# Nanobody variants against 2-amino-4-hydroxy-6-hydroxymethyldihydropteridine diphosphokinase

Target sequence: MSVSTVYLGLGSNVDREQHLCAGLDALAGFLTEMRCSPVFESQAVGIKSGPFFNLVVTGQTDLPLMELDRRLKFIEAENGRYAPERKGLPLDIDVLMYDDREGTFDGLVLPRAEILKNAFVLWPLSLIAPTLVHPGAGKTMAQLWQEARIEQVLAPVPFEWRGLQLTRI

Starting nanobody (VHH): QLQLVESGGGLVQAGGSLRLSCTASGSYEIAGWFRQGPGKEREFVASIGWSDGKTYYVDSVKGRFTISRDNAKNTLYLQMNSLKSEDTAVYYCAAGAWEDDYVKIHWGKGTRVTVSS

Modelled complex:
């Protein structure tokens, strides 16, 4: 079985510690070589939603892309992502990259556009994978972050996952 | 380079006890245990925070399992009491180690616990 390297963006703006920890538990259940970026807090401009916690996780899996996406949807659902009574976004887990794949795969566009648009994706990704080349831009994540002029309020925040500090900045 | 070696698994009757050990060959920030039952994915069991010594447990083991550390021996323990057949699993030691700007999760190879009735 072939093993693929994946990069996943996690986010939550309601019961953030609970839901991110549940997401991390679930990912640790099937990812190998798992790495976690620091956690960042970001603010939405002009919207009354609460602030997000975001991080990027990388690891290896033998799941095909569409099975991975299906697994992530199940994890989101277990955290109330699709419940009619939900408030905000309890847990969002997006595939940012799956190996070096480029294109559209059953509606899933890779690399995910948010990598180049959102600081809450690019900053954590530049920390856990500074030498990773974005196939569309032809630059490393570290280069992309150094050159970025993204106007978003974003800061690292302390965060514990089962006693493990993920943020030391 | 962080290596984790589990020991202490074995066959035990329901109601019995086992103590698992995990010895680390390097520095880490936290350690804990996951387990994988037959036909299941790994699931969290317990962890202990490095700085505050806070313990965390999955509900199904609360009151029966106790996690502890011996810092001098760089060894993590899981005392498992009142064992049930549903505790049968391969138990994996896990440790979080800070590597530059991120945390990497390291895994041991696991130790098998079988609880017979």
């Amino acid at each position: 079985m072939s093993v693929s390297t994946v990069y996943l963006g996690l986010g939550s703006n309601v019961d953030r510690e609970q839901h991110l920890c549940a997401g991390l538990d679930a990912l640790a259940g099937f990812l190998t070589e798992m790495r976690c970026s620091p956690v960042f807090e970001s603010q939405a401009v002009g919207i009354k939603s609460g602030p997000f916690f975001n991080l990027v996780v990388t690891g290896q899996t033998d799941l095909p892309l569409m099975e991975l996406d299906r697994r992530l949807k199940f994890i989101e659902a277990e955290n109330g992502r699709y419940a009619p009574e939900r408030k905000g976004l309890p847990l969002d887990i997006d595939v940012l990259m799956y190996d070096d794949r480029e294109g559209t795969f059953d509606g899933l566009v890779l690399p995910r556009a948010e990598i180049l648009k959102n600081a809450f994706v690019l900053w954590p990704l530049s920390l856990i994978a500074p030498t990773l080349v974005h196939p569309g831009a032809g630059k490393t994540m570290a280069q992309l972050w150094q050159e970025a002029r993204i106007e978003q309020v974003l800061a690292p925040v302390p965060f514990e996952w089962r006693g493990l500090q993920l943020t030391r900045i | 380079q962080l290596q984790l070696v589990e020991s202490g698994g074995g066959l035990v009757q329901a109601g019995g006890s086992l103590r698992l050990s995990c010895t680390a060959s390097g520095s880490y920030e936290i350690a804990g245990w996951f387990r994988q039952g037959p036909g299941k994915e790994r699931e969290f069991v317990a962890s202990i925070g490095w700085s505050d010594g806070k313990t965390y447990y999955v509900d199904s083991v609360k009151g029966r399992f106790t996690i502890s550390r011996d810092n001098a021996k760089n060894t993590l323990y899981l005392q498992m009491n009142s064992l049930k057949s549903e505790d049968t699993a391969v138990y994996y030691c896990a440790a979080g180690a800070w590597e530059d700007d991120y945390v990497k999760i390291h895994w041991g190879k696991g130790t098998r616990v079988t609880v017979s009735s």

The target was 2-amino-4-hydroxy-6-hydroxymethyldihydropteridine diphosphokinase, an enzyme of folate biosynthesis. The site comprised its loop segments Leu31–Pro38 and Glu160–Arg168, along with helical residues including Ala28, Arg71, Leu127 and Ile128. Numbering is sequential along each chain and follows no antibody scheme.

All structures and outcomes here were computed, and none was confirmed by experiment. Each design was made from, and compared with, the best sequence so far, called the reference.

## CDR3 and the target loops

With I105W, predicted affinity for the target worsened sharply. Binder Ile105 had formed a backbone hydrogen bond with target Met34 and rested against Met34 and Trp161. The variant could not be placed reliably, so crowding by the large indole is only a guess.

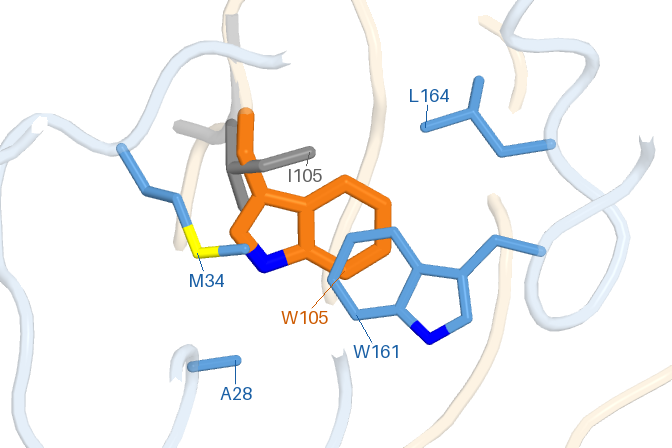
I105W with target Ala28, Met34, Trp161 and Leu164, showing the old side chain in gray, the new one in orange and target residues in blue. Dashes in these pictures mark polar contacts in a single prediction; some don't hold up in repeat predictions, and the text doesn't count them.

It would seem that K104F left modelled affinity much lower. Binder Lys104 had made a salt bridge with target Glu33 while lying against the like-charged Arg35. Phenylalanine touched both but had no charge to pair with the glutamate, and binder Arg42 lost its hydrogen bonds to the target backbone at Ala28 and Leu31.

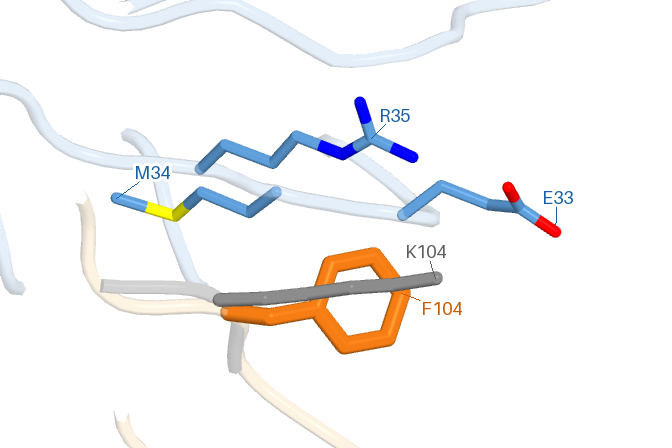
K104F with target Glu33, Met34 and Arg35.

The V103P variant was predicted to be a far weaker binder than the reference. Proline was modelled as keeping valine's backbone hydrogen bond with target Cys36 and its contacts with Leu164 and Leu166. Elsewhere, binder Phe34 reached target Asp25, binder Tyr102 took over from Asp101 at target Leu127, and binder Arg42 lost its bonds to target Ala28 and Leu31. Proline's rigid ring may have shifted how the nanobody sat.

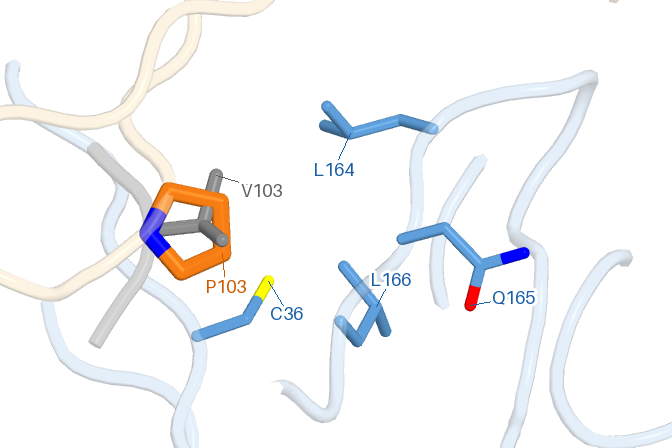
V103P with target Cys36, Leu164 and Leu166.

K104L greatly destabilized the computed complex. Leucine lay against target Glu33 and Arg35 without the salt bridge, and the same binder Arg42 bonds disappeared. Hydrophobic contact, whether aliphatic or aromatic, apparently could not replace a polar interaction here.

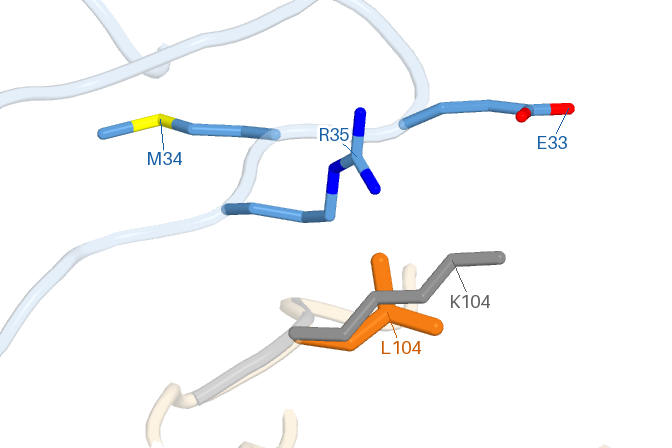
K104L beside target Glu33, Met34 and Arg35.

With G96E, expected affinity worsened greatly. Binder Gly96 had only grazed target Leu164, and the variant gave no dependable binding geometry. There may be little room for a side chain here, though no new contacts were available to show it.

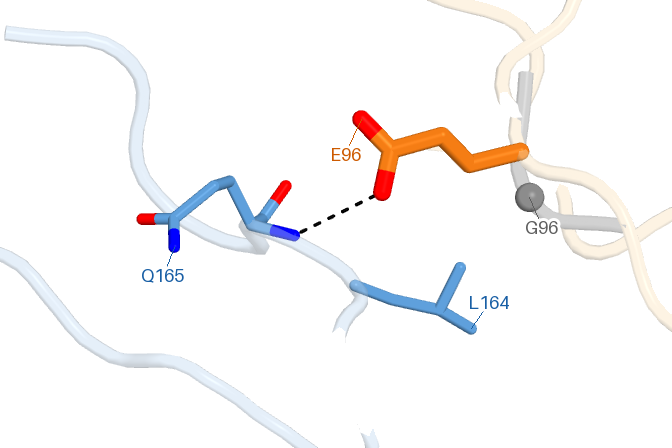
G96E with target Leu164 and Gln165.

Y102L appeared to leave predicted affinity much lower. Binder Tyr102 had spanned target Arg35 and Ile128, whereas leucine reached only Ile128. Binder Asp101 also left target Leu127, and binder Arg42 lost its bonds to target Ala28 and Leu31. A flat ring lies well along an arginine, which may explain tyrosine's advantage.

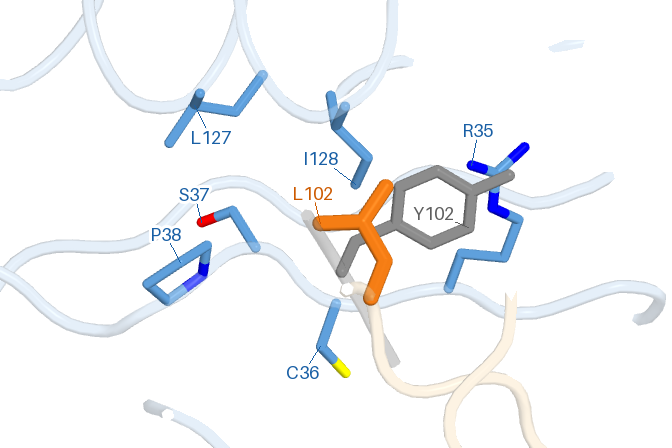
Y102L with target Arg35, Leu127 and Ile128.

The V103W variant was modelled as binding far more weakly than the reference. Tryptophan kept valine's contacts, reached target Gln165 and Arg168, and hydrogen-bonded to the Gln165 backbone. Binder Ala31 met target Leu164, but binder Ile30 came away from target Gly163 and Leu164, and binder Arg42 lost its bond to target Leu31. The extra bulk probably gained local contact at the expense of the wider fit.

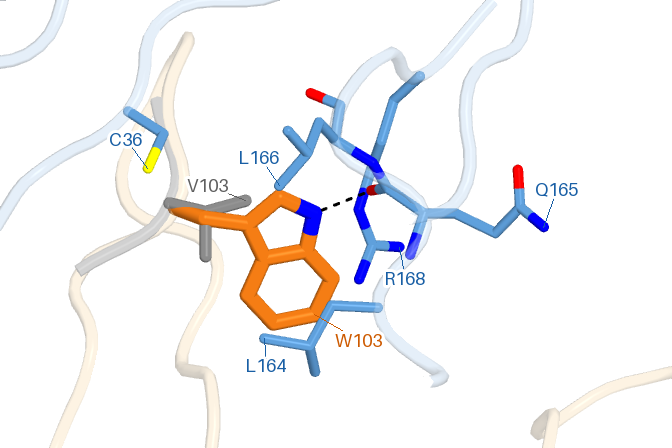
V103W with target Cys36, Leu164, Gln165, Leu166 and Arg168.

The predicted outcome of K104Y was a less stable complex. Tyrosine lay against target Glu33 and Arg35 and exchanged the Glu33 salt bridge for a hydrogen bond. The loss was smaller than with phenylalanine or leucine, plausibly because the hydroxyl partly stood in for the charge and binder Arg42 kept its bonds.

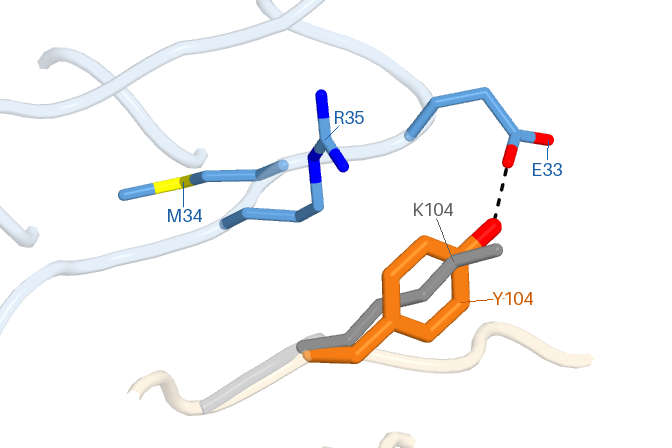
K104Y with target Glu33, Met34 and Arg35.

With I105Y, computed affinity fell steeply. Tyrosine retained the backbone bond with target Met34 and the contacts with Met34 and Trp161, and added target Leu164. These contacts did not explain the loss, although a large ring with a polar tip may fit this hydrophobic spot poorly.

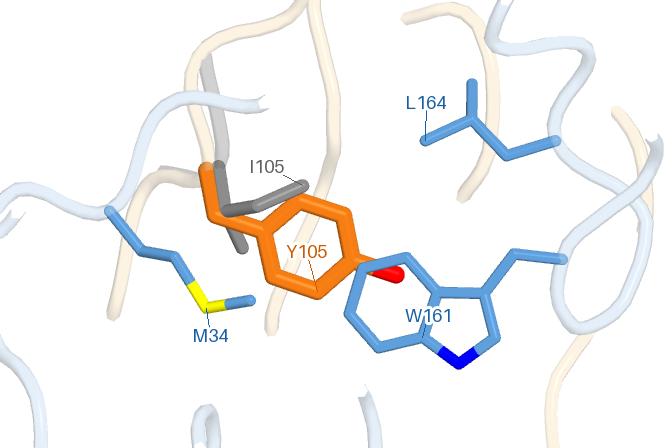
I105Y with target Met34, Trp161 and Leu164.

It would seem that Y102M left expected affinity far lower. Methionine kept target Ile128 and added Ser37, Pro38 and Leu127, but gave up target Arg35. Binder Arg42 and Asp101 suffered the same losses as with Y102L, again suggesting that tyrosine helped seat the loop.

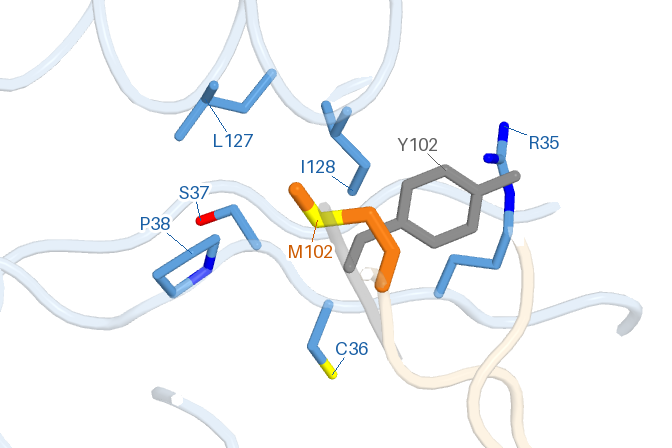
Y102M with target Arg35, Ser37, Pro38, Leu127 and Ile128.

The G96Y variant was a far weaker predicted binder than the reference, which was still the starting sequence. Tyrosine pressed against target Leu164, which glycine had scarcely reached, so the contacts gave no reason for the drop. Together with G96E, this suggested that the loop needed glycine's small size or backbone freedom.

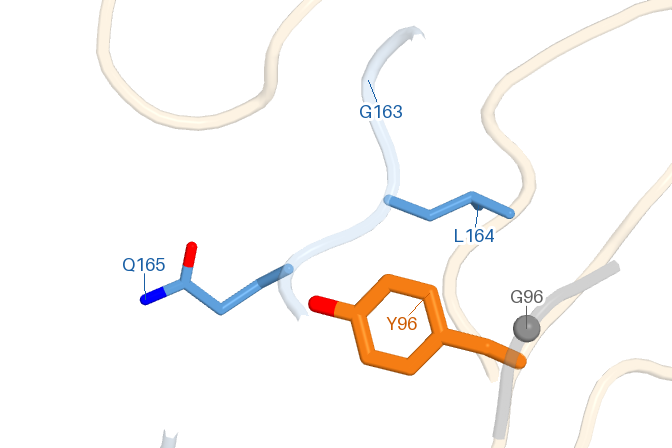
G96Y with target Gly163, Leu164 and Gln165.

## Around target Glu160–Arg168

G49R stabilized the modelled complex and was carried forward into the reference. Binder Gly49, in CDR2, had made no consistent contact with the target. Arginine formed a salt bridge with target Glu160 and a hydrogen bond to the target Gly163 backbone, while binder Tyr56 lost its hydrogen bond to Glu160. The long, positively charged side chain presumably offered more than the bond that was given up.

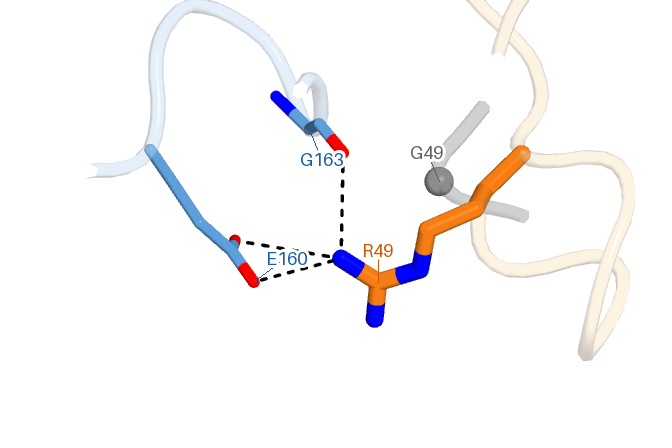
G49R with target Glu160 and Gly163.

With I105V, predicted affinity worsened greatly against the new reference. Valine kept the backbone bond with target Met34 and the contact with Trp161, but no longer packed against Met34. Binder Phe34 lost target Ala28, binder Glu41 lost target Phe30, and binder Arg42 lost its bond to target Leu31. Since both smaller and larger replacements fared badly, the position seemed closely matched to isoleucine.

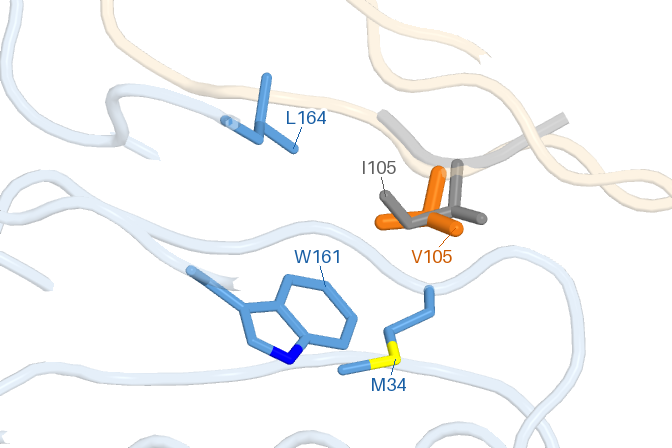
I105V with target Met34, Trp161 and Leu164.

D100N appeared to leave computed affinity about where it was, and was not kept. Aspartate and asparagine both merely brushed target Arg168, so the charge probably contributed little. A hydrogen bond from binder Tyr102 to target Arg35 disappeared without evident cost.

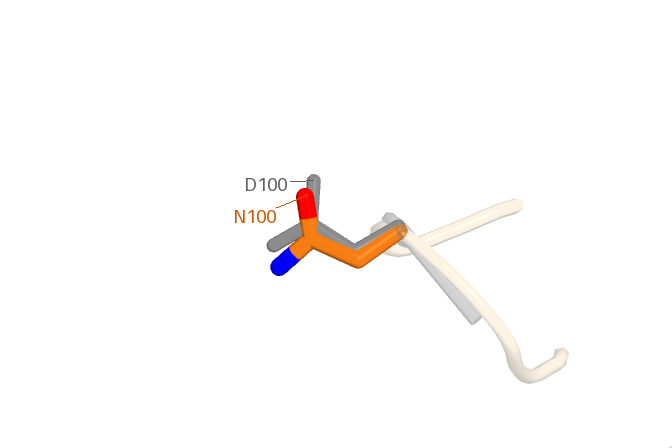
D100N, with no target residue near enough to be drawn.

The I30V variant was predicted to bind more strongly than the reference and replaced it. In CDR1, valine rested on target Gly163 and Leu164 just as isoleucine had. The unchanged contacts left the gain unexplained, though the shorter side chain may have sat more easily against the target loop.

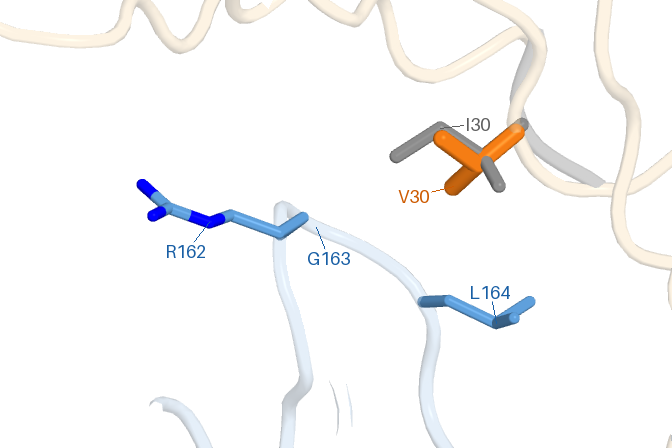
I30V with target Arg162, Gly163 and Leu164.

The computed outcome of S47R was a much less stable complex. Arginine kept serine's hydrogen bond to the backbone of target Arg162 and also lay against that residue, while binder Tyr56 lost contact with target Arg162 and Gly163. Displacing the tyrosine and bringing positive charges together may both have counted against it.

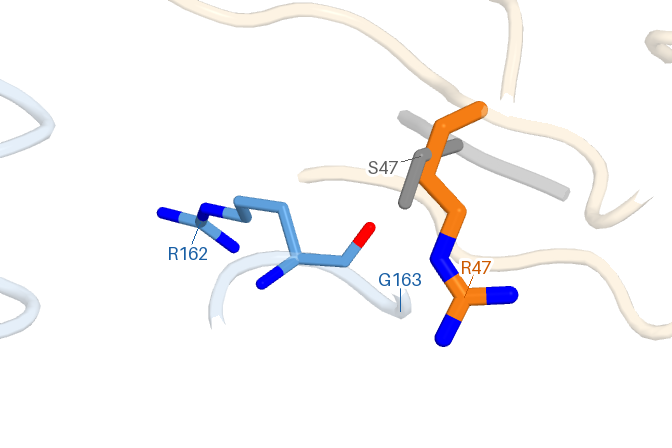
S47R with target Arg162 and Gly163.

## Target Glu33 and Arg35

With K104R, predicted affinity was roughly maintained, and the reference kept its lysine. Arginine preserved the salt bridge with target Glu33 and the contact with the like-charged target Arg35, while binder Glu41 gained contact with target Gly29. This supported the inference that positive charge mattered more here than exact shape.

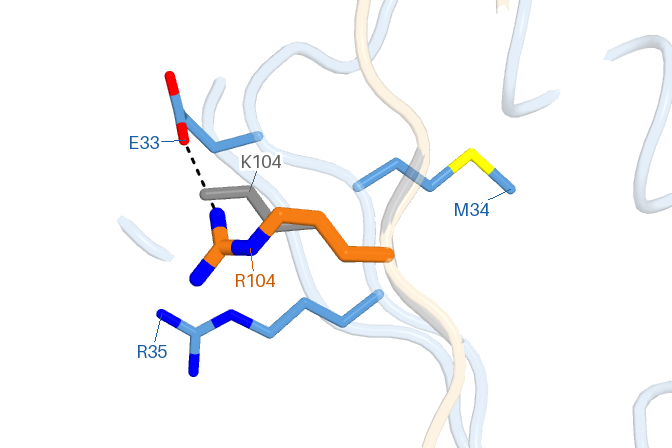
K104R with target Glu33, Met34 and Arg35.

## The whole interface

The best design was I30V+G49R, predicted to bind far better than the start and modelled with a confident interface.

Final sequence: QLQLVESGGGLVQAGGSLRLSCTASGSYEVAGWFRQGPGKEREFVASIRWSDGKTYYVDSVKGRFTISRDNAKNTLYLQMNSLKSEDTAVYYCAAGAWEDDYVKIHWGKGTRVTVSS

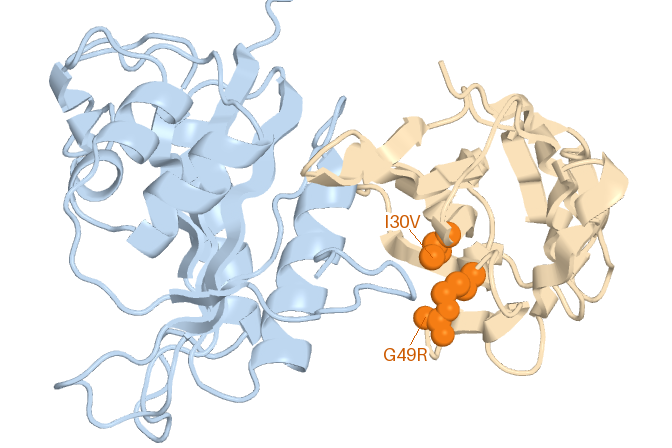
The final complex, with the target in pale blue, the binder in pale orange and the side chains of I30V+G49R as orange spheres.

## What the target wants from a binder

The predictions favored a CDR3 that paired its backbone with the target's, binder Val103 with target Cys36 and binder Ile105 with target Met34. Both positions did best with their original branched hydrophobic side chains, valine against target Leu164 and Leu166, and isoleucine against target Met34 and Trp161. Binder position 104 needed lysine or arginine for target Glu33, position 102 favored tyrosine across target Arg35 and Ile128, and position 96 favored glycine. Binder position 100 accepted either aspartate or asparagine.

Outside CDR3, the models favored arginine at binder position 49 to reach target Glu160, valine at 30 against target Gly163 and Leu164, and a small serine at 47 beside target Arg162. Binder Trp98, lying along target Leu166–Arg168, and the salt bridge from binder Glu41 to target Arg71 also belonged to the interface, but were never varied. Neither was binder Arg42, whose bonds to the target backbone were lost in many of the poorer designs.

The predictions argued against extra bulk at binder positions 47, 96, 103 and 105, proline at 103, a shorter side chain at 105, aliphatic replacements at 102 and neutral ones at 104. Added contact alone was a poor guide: the enlargement that improved predicted binding placed a complementary charge at a position that had made no consistent contact before.